Side-chain swaps in a minibinder against an ESX-1 secretion-associated protein

The surface covered by the binder ran along two helices of the target, an ESX-1 secretion-associated protein from Mycobacteriaceae, and reached the loop between them. It consisted largely of leucine, valine and alanine, interspersed with charged and polar side chains. The 78-residue minibinder lay against it with its first and third helices. All structures and outcomes described here were computed, and none was measured in an experiment.

Target sequence: MTDLLLQVDPEALLSFAQQLEGRADDLEAGLAAERAKVEDAVRRSGSMYTRDGRTAPVFKPLGSALSGVLDRAESNVQAVTATLRHDATMLREFVAQHEAAEQRAVRAWETGEIQVKPRGAA

Starting binder sequence: SRRQKKAVIKFLIELMKAFEYLADHPEHPDETVRDIARFLRKSTRKMRAIGVTEGLLDAIEKAAEAADQVAETLERMQ

In silico complex, binder last:
């Protein structure tokens, strides 16, 4: 029987899960900020040749193509951030299952079902 | 991968700077748009080498074609 109670550090695993989610949030926020800056710069460059601030017709095909680029870049990042969040969820589920198993062992000791004191027993 | 994601973010930062330059320096917009097309194609080569998805690279190549067409139109308007 492995000594899973000695090998698991739930605080470290939960901290790592939080770090994974923070990295996902940072990547998504960073991409959204850069997308907005690119869209802004493209709009300004296309409007500098008009008096009303509208995009000059000559630049419209480039603007449309760049929107496709931005959509694909966003999908690329979202695939990775979804993986990071899934991994964080799995780490939290593992910790929850480990703590439930630990509590079952503690109750078995308190009721006399086992004679070896588990590490989480008071 | 993290390497691929860093490359995509860096690409977007450089793309934004190129269009800011175009907006700020209207003297030779055809030349600047040609430079943007070259940058887009160079970026696809770099990102393909590290395994960035073809969906994104195809979109960037279409943008490079559109940029060349814009440059041709701007050259005729001069």
């Amino acid at each position: 029987m492995t000594d899973l109670l000695l090998q698991v550090d739930p605080e470290a695993l939960l901290s790592f899960a939080q770090q994974l989610e923070g990295r996902a949030d940072d990547l998504e926020a960073g991409l959204a900020a850069e997308r907005a800056k690119v869209e802004d710069a493209v709009r300004r460059s296309g409007s500098m040749y008009t008096r009303d601030g509208r995009t000059a017709p000559v630049f419209k095909p480039l603007g449309s193509a760049l929107s496709g680029v931005l959509d694909r870049a966003e999908s690329n990042v979202q695939a990775v951030t979804a993986t990071l969040r899934h991994d964080a969820t799995m780490l939290r589920e593992f910790v929850a299952q480990h703590e439930a198993a630990e509590q079952r062992a503690v109750r078995a000791w308190e009721t006399g079902e086992i004679q070896v004191k588990p590490r989480g027993a008071a | 991968s993290r390497r691929q994601k860093k490359a995509v973010i860096k690409f977007l930062i450089e793309l934004m700077k190129a269009f800011e330059y175009l907006a700020d320096h209207p003297e030779h917009p055809d030349e600047t748009v040609r430079d943007i097309a070259r940058f887009l194609r160079k970026s696809t080569r770099k990102m393909r080498a590290i395994g960035v998805t073809e969906g994104l690279l195809d979109a960037i190549e279409k943008a490079a074609e559109a940029a060349d067409q814009v440059a041709e139109t701007l050259e005729r308007m001069q």

Each mutant was made from the best design so far and compared with it.

1. The swap I13R replaced an isoleucine in the binder's first helix that rested against the target's Glu34. Predicted affinity increased, and the swap was carried forward. Arg13 still lay against Glu34 and also formed a salt bridge with it, while binder Ala67 gained contact with target Leu62. Arginine probably suited the site because its long stem preserved the packing and its tip complemented the acid.

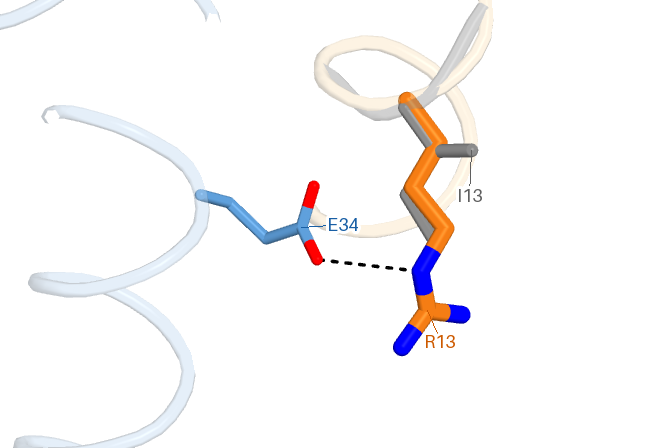
The I13R swap beside target Glu34, with the old side chain in gray, the new one in orange and the target residue in blue. In every panel, a dashed line is a polar contact in that particular model; some don't hold up in repeat predictions, and the text doesn't count them.

2. In the third helix, A63V enlarged an alanine that sat against the target's Ala65. The modelled interaction got much weaker, and alanine was retained. Val63 reached both Ala65 and Val69, but elsewhere binder Val8 lost target Ala73, binder Leu15 lost target Val38, and binder Thr53 lost its hydrogen bond to target Asn76. The branched side chain may have been too bulky for this close approach, pushing the helices out of position.

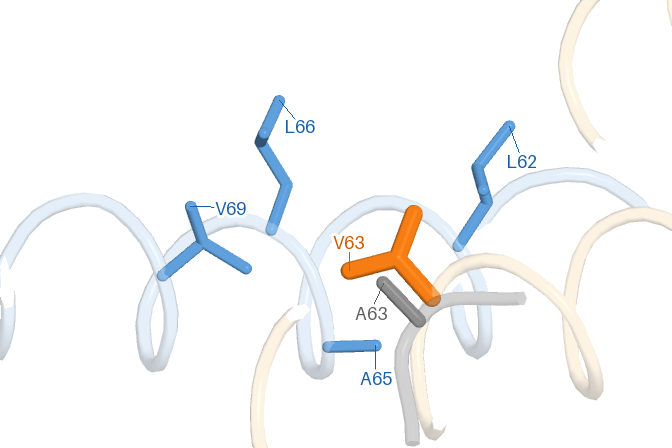
The A63V swap with target Leu62, Ala65, Leu66 and Val69.

3. Thr53, a binder loop residue hydrogen-bonded to the target's Asn76, became aspartate in T53D. The mutant ranked about the same and was not kept. Asp53 only grazed Asn76, and binder Leu12 and Leu22 lost contact with target Glu34 and Phe59, respectively. The hydrogen bond apparently contributed little.

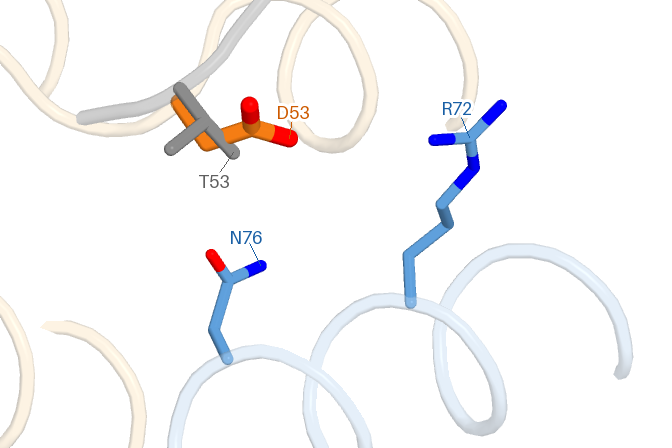
The T53D swap with target Arg72 and Asn76.

4. The swap D24Y put an aromatic ring late in the first helix, where aspartate had only brushed the target's Arg44. Predicted affinity was essentially unchanged, so Asp24 stayed. Tyrosine engaged Arg44 no more closely, and binder Leu56 lost contact with target Val69. The ring seemed to find nothing to settle against at this edge.

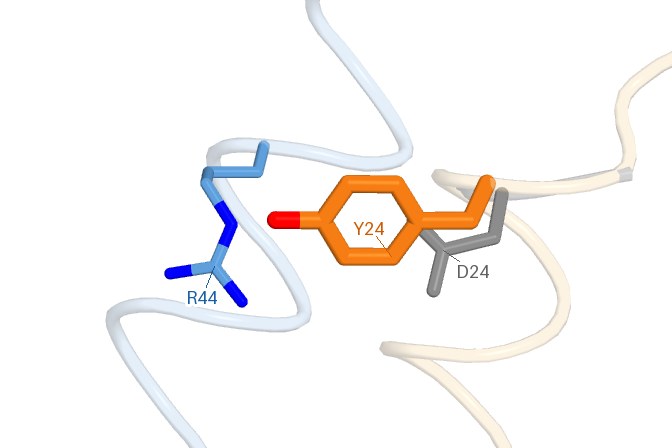
The D24Y swap near target Arg44.

5. With A59G, the third helix lost a methyl group that had touched the target's Val69. The predicted effect was neutral, and the swap was set aside. Gly59 made only glancing contact with Val69 and Arg72, and binder Leu56 also parted from Val69. Although glycine generally destabilizes helices, neither that cost nor the lost packing appeared to matter much here.

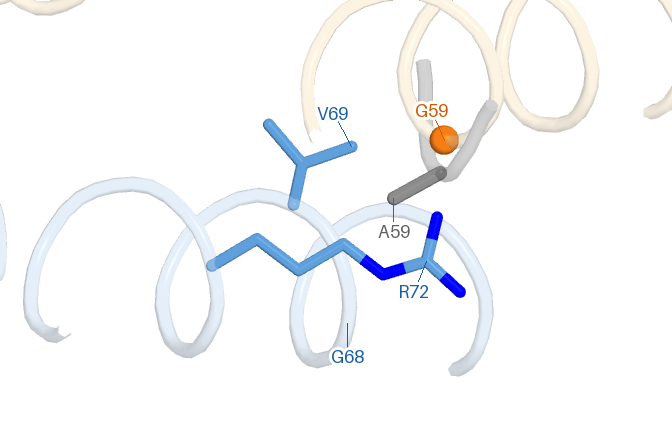
The A59G swap with target Gly68, Val69 and Arg72.

6. Further along the same helix, A66K replaced an alanine lying against the target's Leu62. This mutant ranked level with the best design so far and was not adopted. Lys66 stretched across target Pro61, Leu62 and Ala65, while binder Val8 lost target Ala73. There was evidently room for a long side chain, but its charge found no partner and the wider contact brought no net gain.

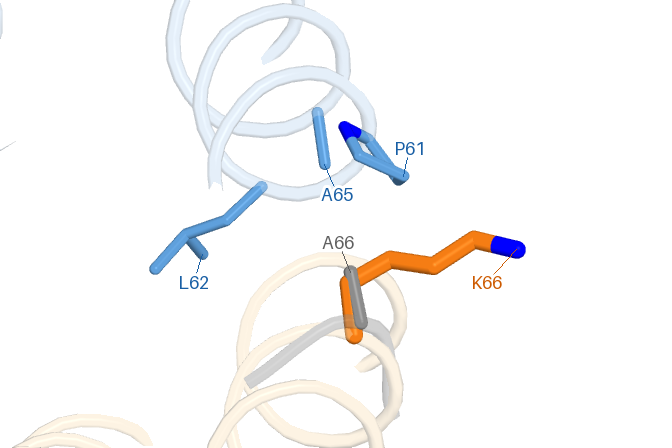
The A66K swap with target Pro61, Leu62 and Ala65.

7. The swap M16A shortened a first-helix methionine that leaned on the target's Lys37 and Val38. It was predicted to boost binding and joined I13R in the best design so far. Ala16 still touched both residues, although binder Leu56 lost target Val69. The contacts did not explain the gain; possibly alanine, which favors helices, served the same purpose without the cost of immobilizing a flexible side chain.

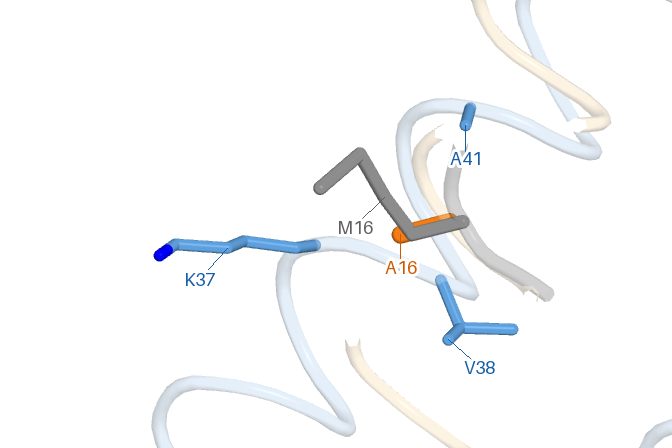
The M16A swap with target Lys37, Val38 and Ala41.

8. Near the binder's amino terminus, R2E reversed the charge of an arginine that had no consistent contact with the target. The modelled interaction was about as strong as before, and Arg2 remained. Glu2 did form a salt bridge with target Arg23, but an ion pair at a helix end, probably well exposed to water, may have been worth little.

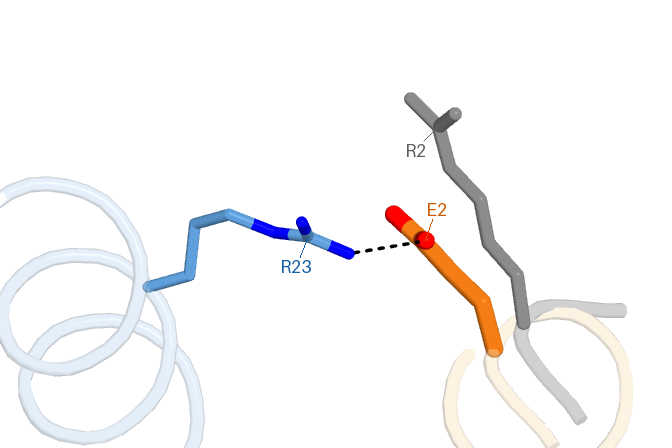
The R2E swap near target Arg23.

9. Leu15, in the middle of the binder's first helix, was in contact with the target's Val38 before the swap L15D. Predicted affinity decreased sharply, and leucine was kept. Asp15 scarcely reached target Val38 or Leu66. Binder Lys5 shifted from target Leu27 to Asn76 and Val77, binder Leu12 lost target Leu70, and binder Ala63 gained target Leu66. Placing a charge among nonpolar side chains likely carried a heavy desolvation cost and disturbed the surrounding fit.

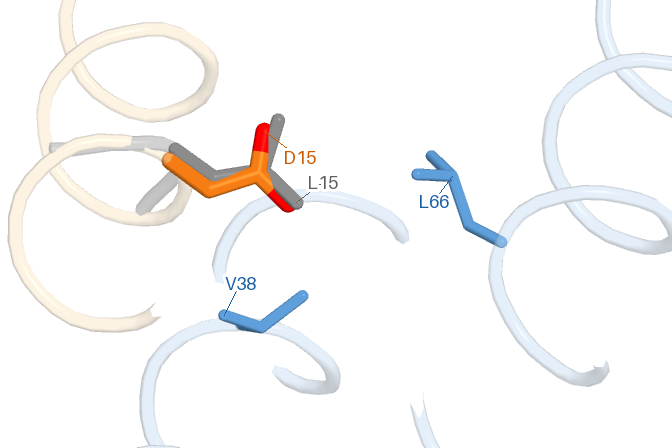
The L15D swap with target Val38 and Leu66.

10. The swap T53Q offered a longer, neutral side chain in place of the loop threonine and its hydrogen bond to the target's Asn76. The ranking hardly moved, and the mutant was dropped. Gln53 had only marginal contact with Asn76, which suggested, as aspartate had, that the bond was dispensable.

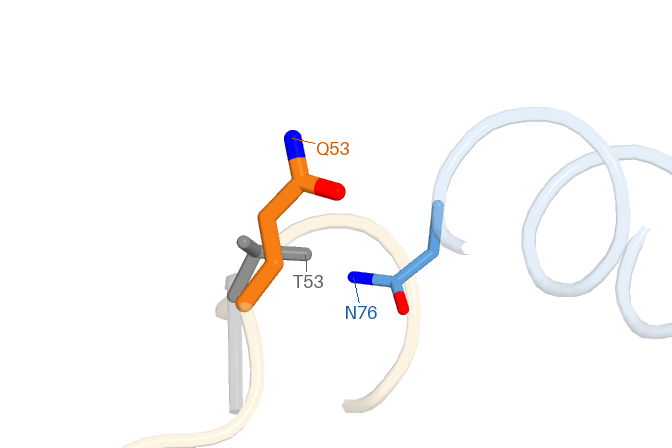
The T53Q swap near target Asn76.

11. In E20G, the first helix lost a glutamate that at this stage only skimmed the target's Ala41 and Arg44. No appreciable change in binding was predicted, and Glu20 stayed. Glycine was similarly peripheral to both residues, so the glutamate had probably been supplying little.

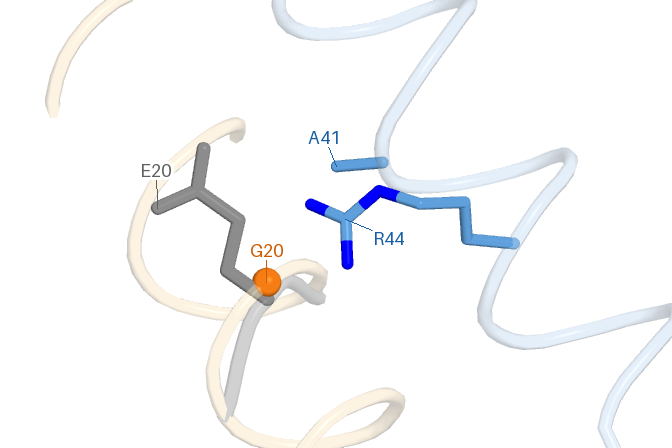
The E20G swap with target Ala41 and Arg44.

12. Early in the first helix, K5A trimmed a lysine that lay against the target's Leu27 and Val80. The predicted effect was strongly positive, and the swap was carried forward with I13R and M16A. Ala5 kept both contacts and added target Val77. Binder Val8 also reached Val77, and binder Ile9 settled onto target Leu27 and Leu31. Removing a long, charged side chain probably let the helix sit closer to this hydrophobic patch.

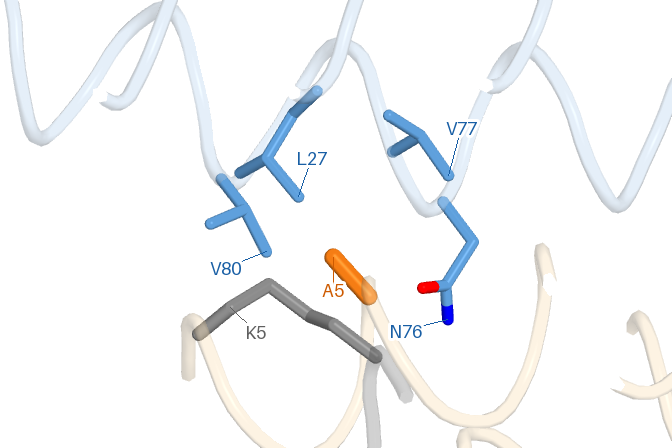
The K5A swap with target Leu27, Asn76, Val77 and Val80.

13. The swap E20D shortened binder Glu20, still only loosely in touch with the target's Ala41 and Arg44. Predicted affinity held steady, and the swap was not taken up. Asp20 formed a salt bridge with Arg44, yet glutamate, glycine and aspartate all fared alike, implying that this position had little influence.

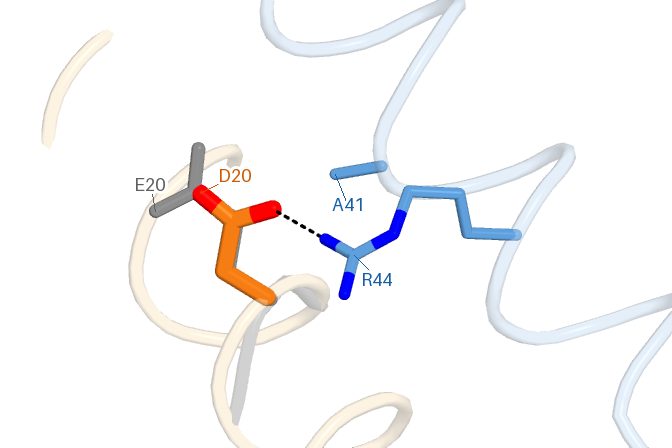
The E20D swap with target Ala41 and Arg44.

14. The swap F19D removed a first-helix ring that contacted the target's Ala41, Val42, Leu62 and Leu66, from a residue that also made a backbone hydrogen bond to target Ser45. The mutant ranked about the same, and Phe19 was retained. Asp19 kept only Ala41. Binder Leu15 gained target Leu66 and binder Glu20 gained Ala41, whereas binder Ala66 and Ala67 lost Leu62. The new packing may have compensated in part, but the contacts did not explain why so large a loss was tolerated.

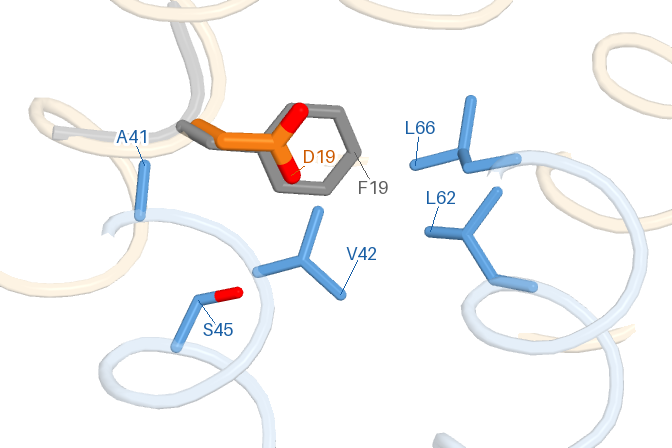
The F19D swap with target Ala41, Val42, Ser45, Leu62 and Leu66.

15. In the third helix, L56Q introduced an amide where leucine had rested on the target's Arg72 and Ala73. The predicted effect was negligible, and leucine stayed. Gln56 kept those contacts and hydrogen-bonded to target Asn76 and the backbone of Val69 and Ala73, while binder Val8 lost target Val77 and binder Leu12 lost Ala73. The new bonds may have merely offset the lost packing and the cost of desolvating the amide.

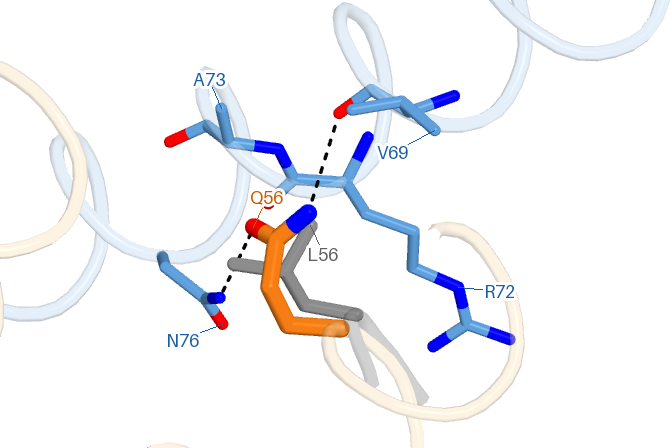
The L56Q swap with target Val69, Arg72, Ala73 and Asn76.

16. Binder Ala59, which touched the target's Val69, was enlarged in A59L. The modelled interaction got neither clearly stronger nor weaker, and the mutant was set aside. Leu59 lay against target Arg72 instead, binder Gly55 gained a backbone hydrogen bond to that arginine, and binder Ala63 lost target Ala65. Taken with the glycine mutant, this suggested that size mattered little at position 59.

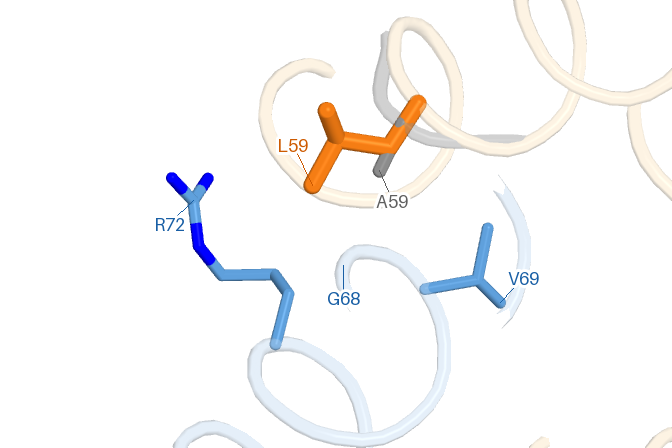
The A59L swap with target Gly68, Val69 and Arg72.

17. The swap L56F exchanged the binder leucine beside the target's Arg72 and Ala73 for an aromatic residue. Predicted affinity stayed much the same, so the swap was not kept. Phe56 preserved both contacts and extended to target Val69. Leucine, glutamine and phenylalanine thus seemed to cover this site about equally well.

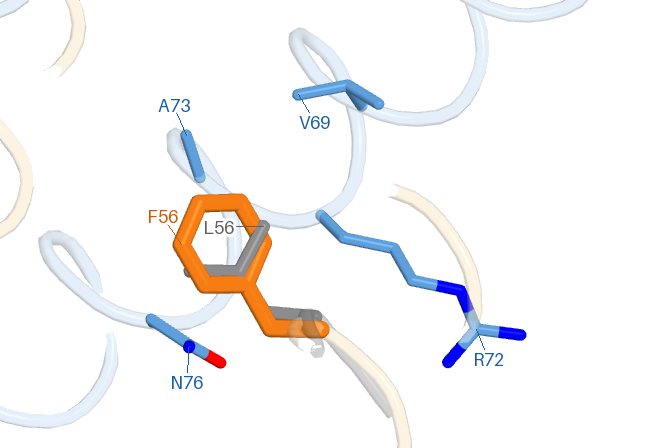
The L56F swap with target Val69, Arg72, Ala73 and Asn76.

The best design overall was mutant 12, which combined K5A, I13R and M16A. It ranked far higher than the starting binder, and its interface was predicted with confidence.

Final binder sequence: SRRQAKAVIKFLRELAKAFEYLADHPEHPDETVRDIARFLRKSTRKMRAIGVTEGLLDAIEKAAEAADQVAETLERMQ

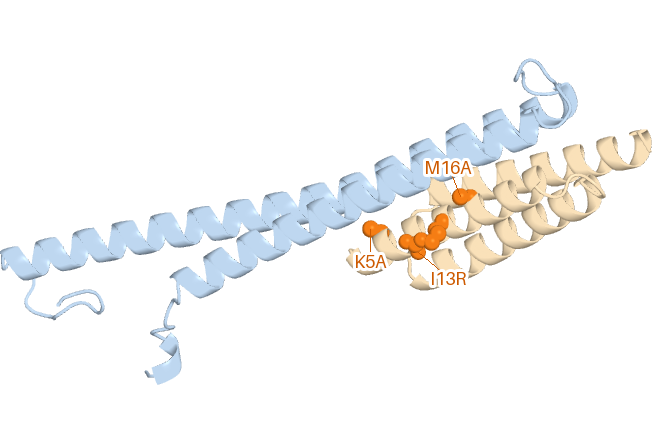
The whole final complex, with the target in pale blue, the binder in pale orange and the side chains changed by K5A, I13R and M16A as orange spheres.

The predictions favored a close-fitting, mostly nonpolar binder face. In the first helix, Ala5, Val8, Ile9 and Leu12 covered the target's hydrophobic patch around Leu27, Leu31, Leu70, Ala73, Val77 and Val80. The preferred residues were a small, uncharged one at binder position 5, a hydrophobic one at 15 against target Val38, alanine over methionine at 16, and arginine at 13 to pair with target Glu34. The third helix followed the target from Ala73 to Val58 and fared far better with alanine than with valine at binder position 63, opposite target Ala65.

By the same predictions, the choices to avoid were lysine at binder position 5, an acid at 15 and branched bulk at 63. Binder positions 2, 20, 24, 53, 56, 59 and 66 tolerated the swaps tried, as did 19 despite its extensive packing. Salt bridges to target Arg23 or Arg44 and extra hydrogen bonds around target Asn76 brought no predicted benefit, so an added contact was not in itself a sign of a better design.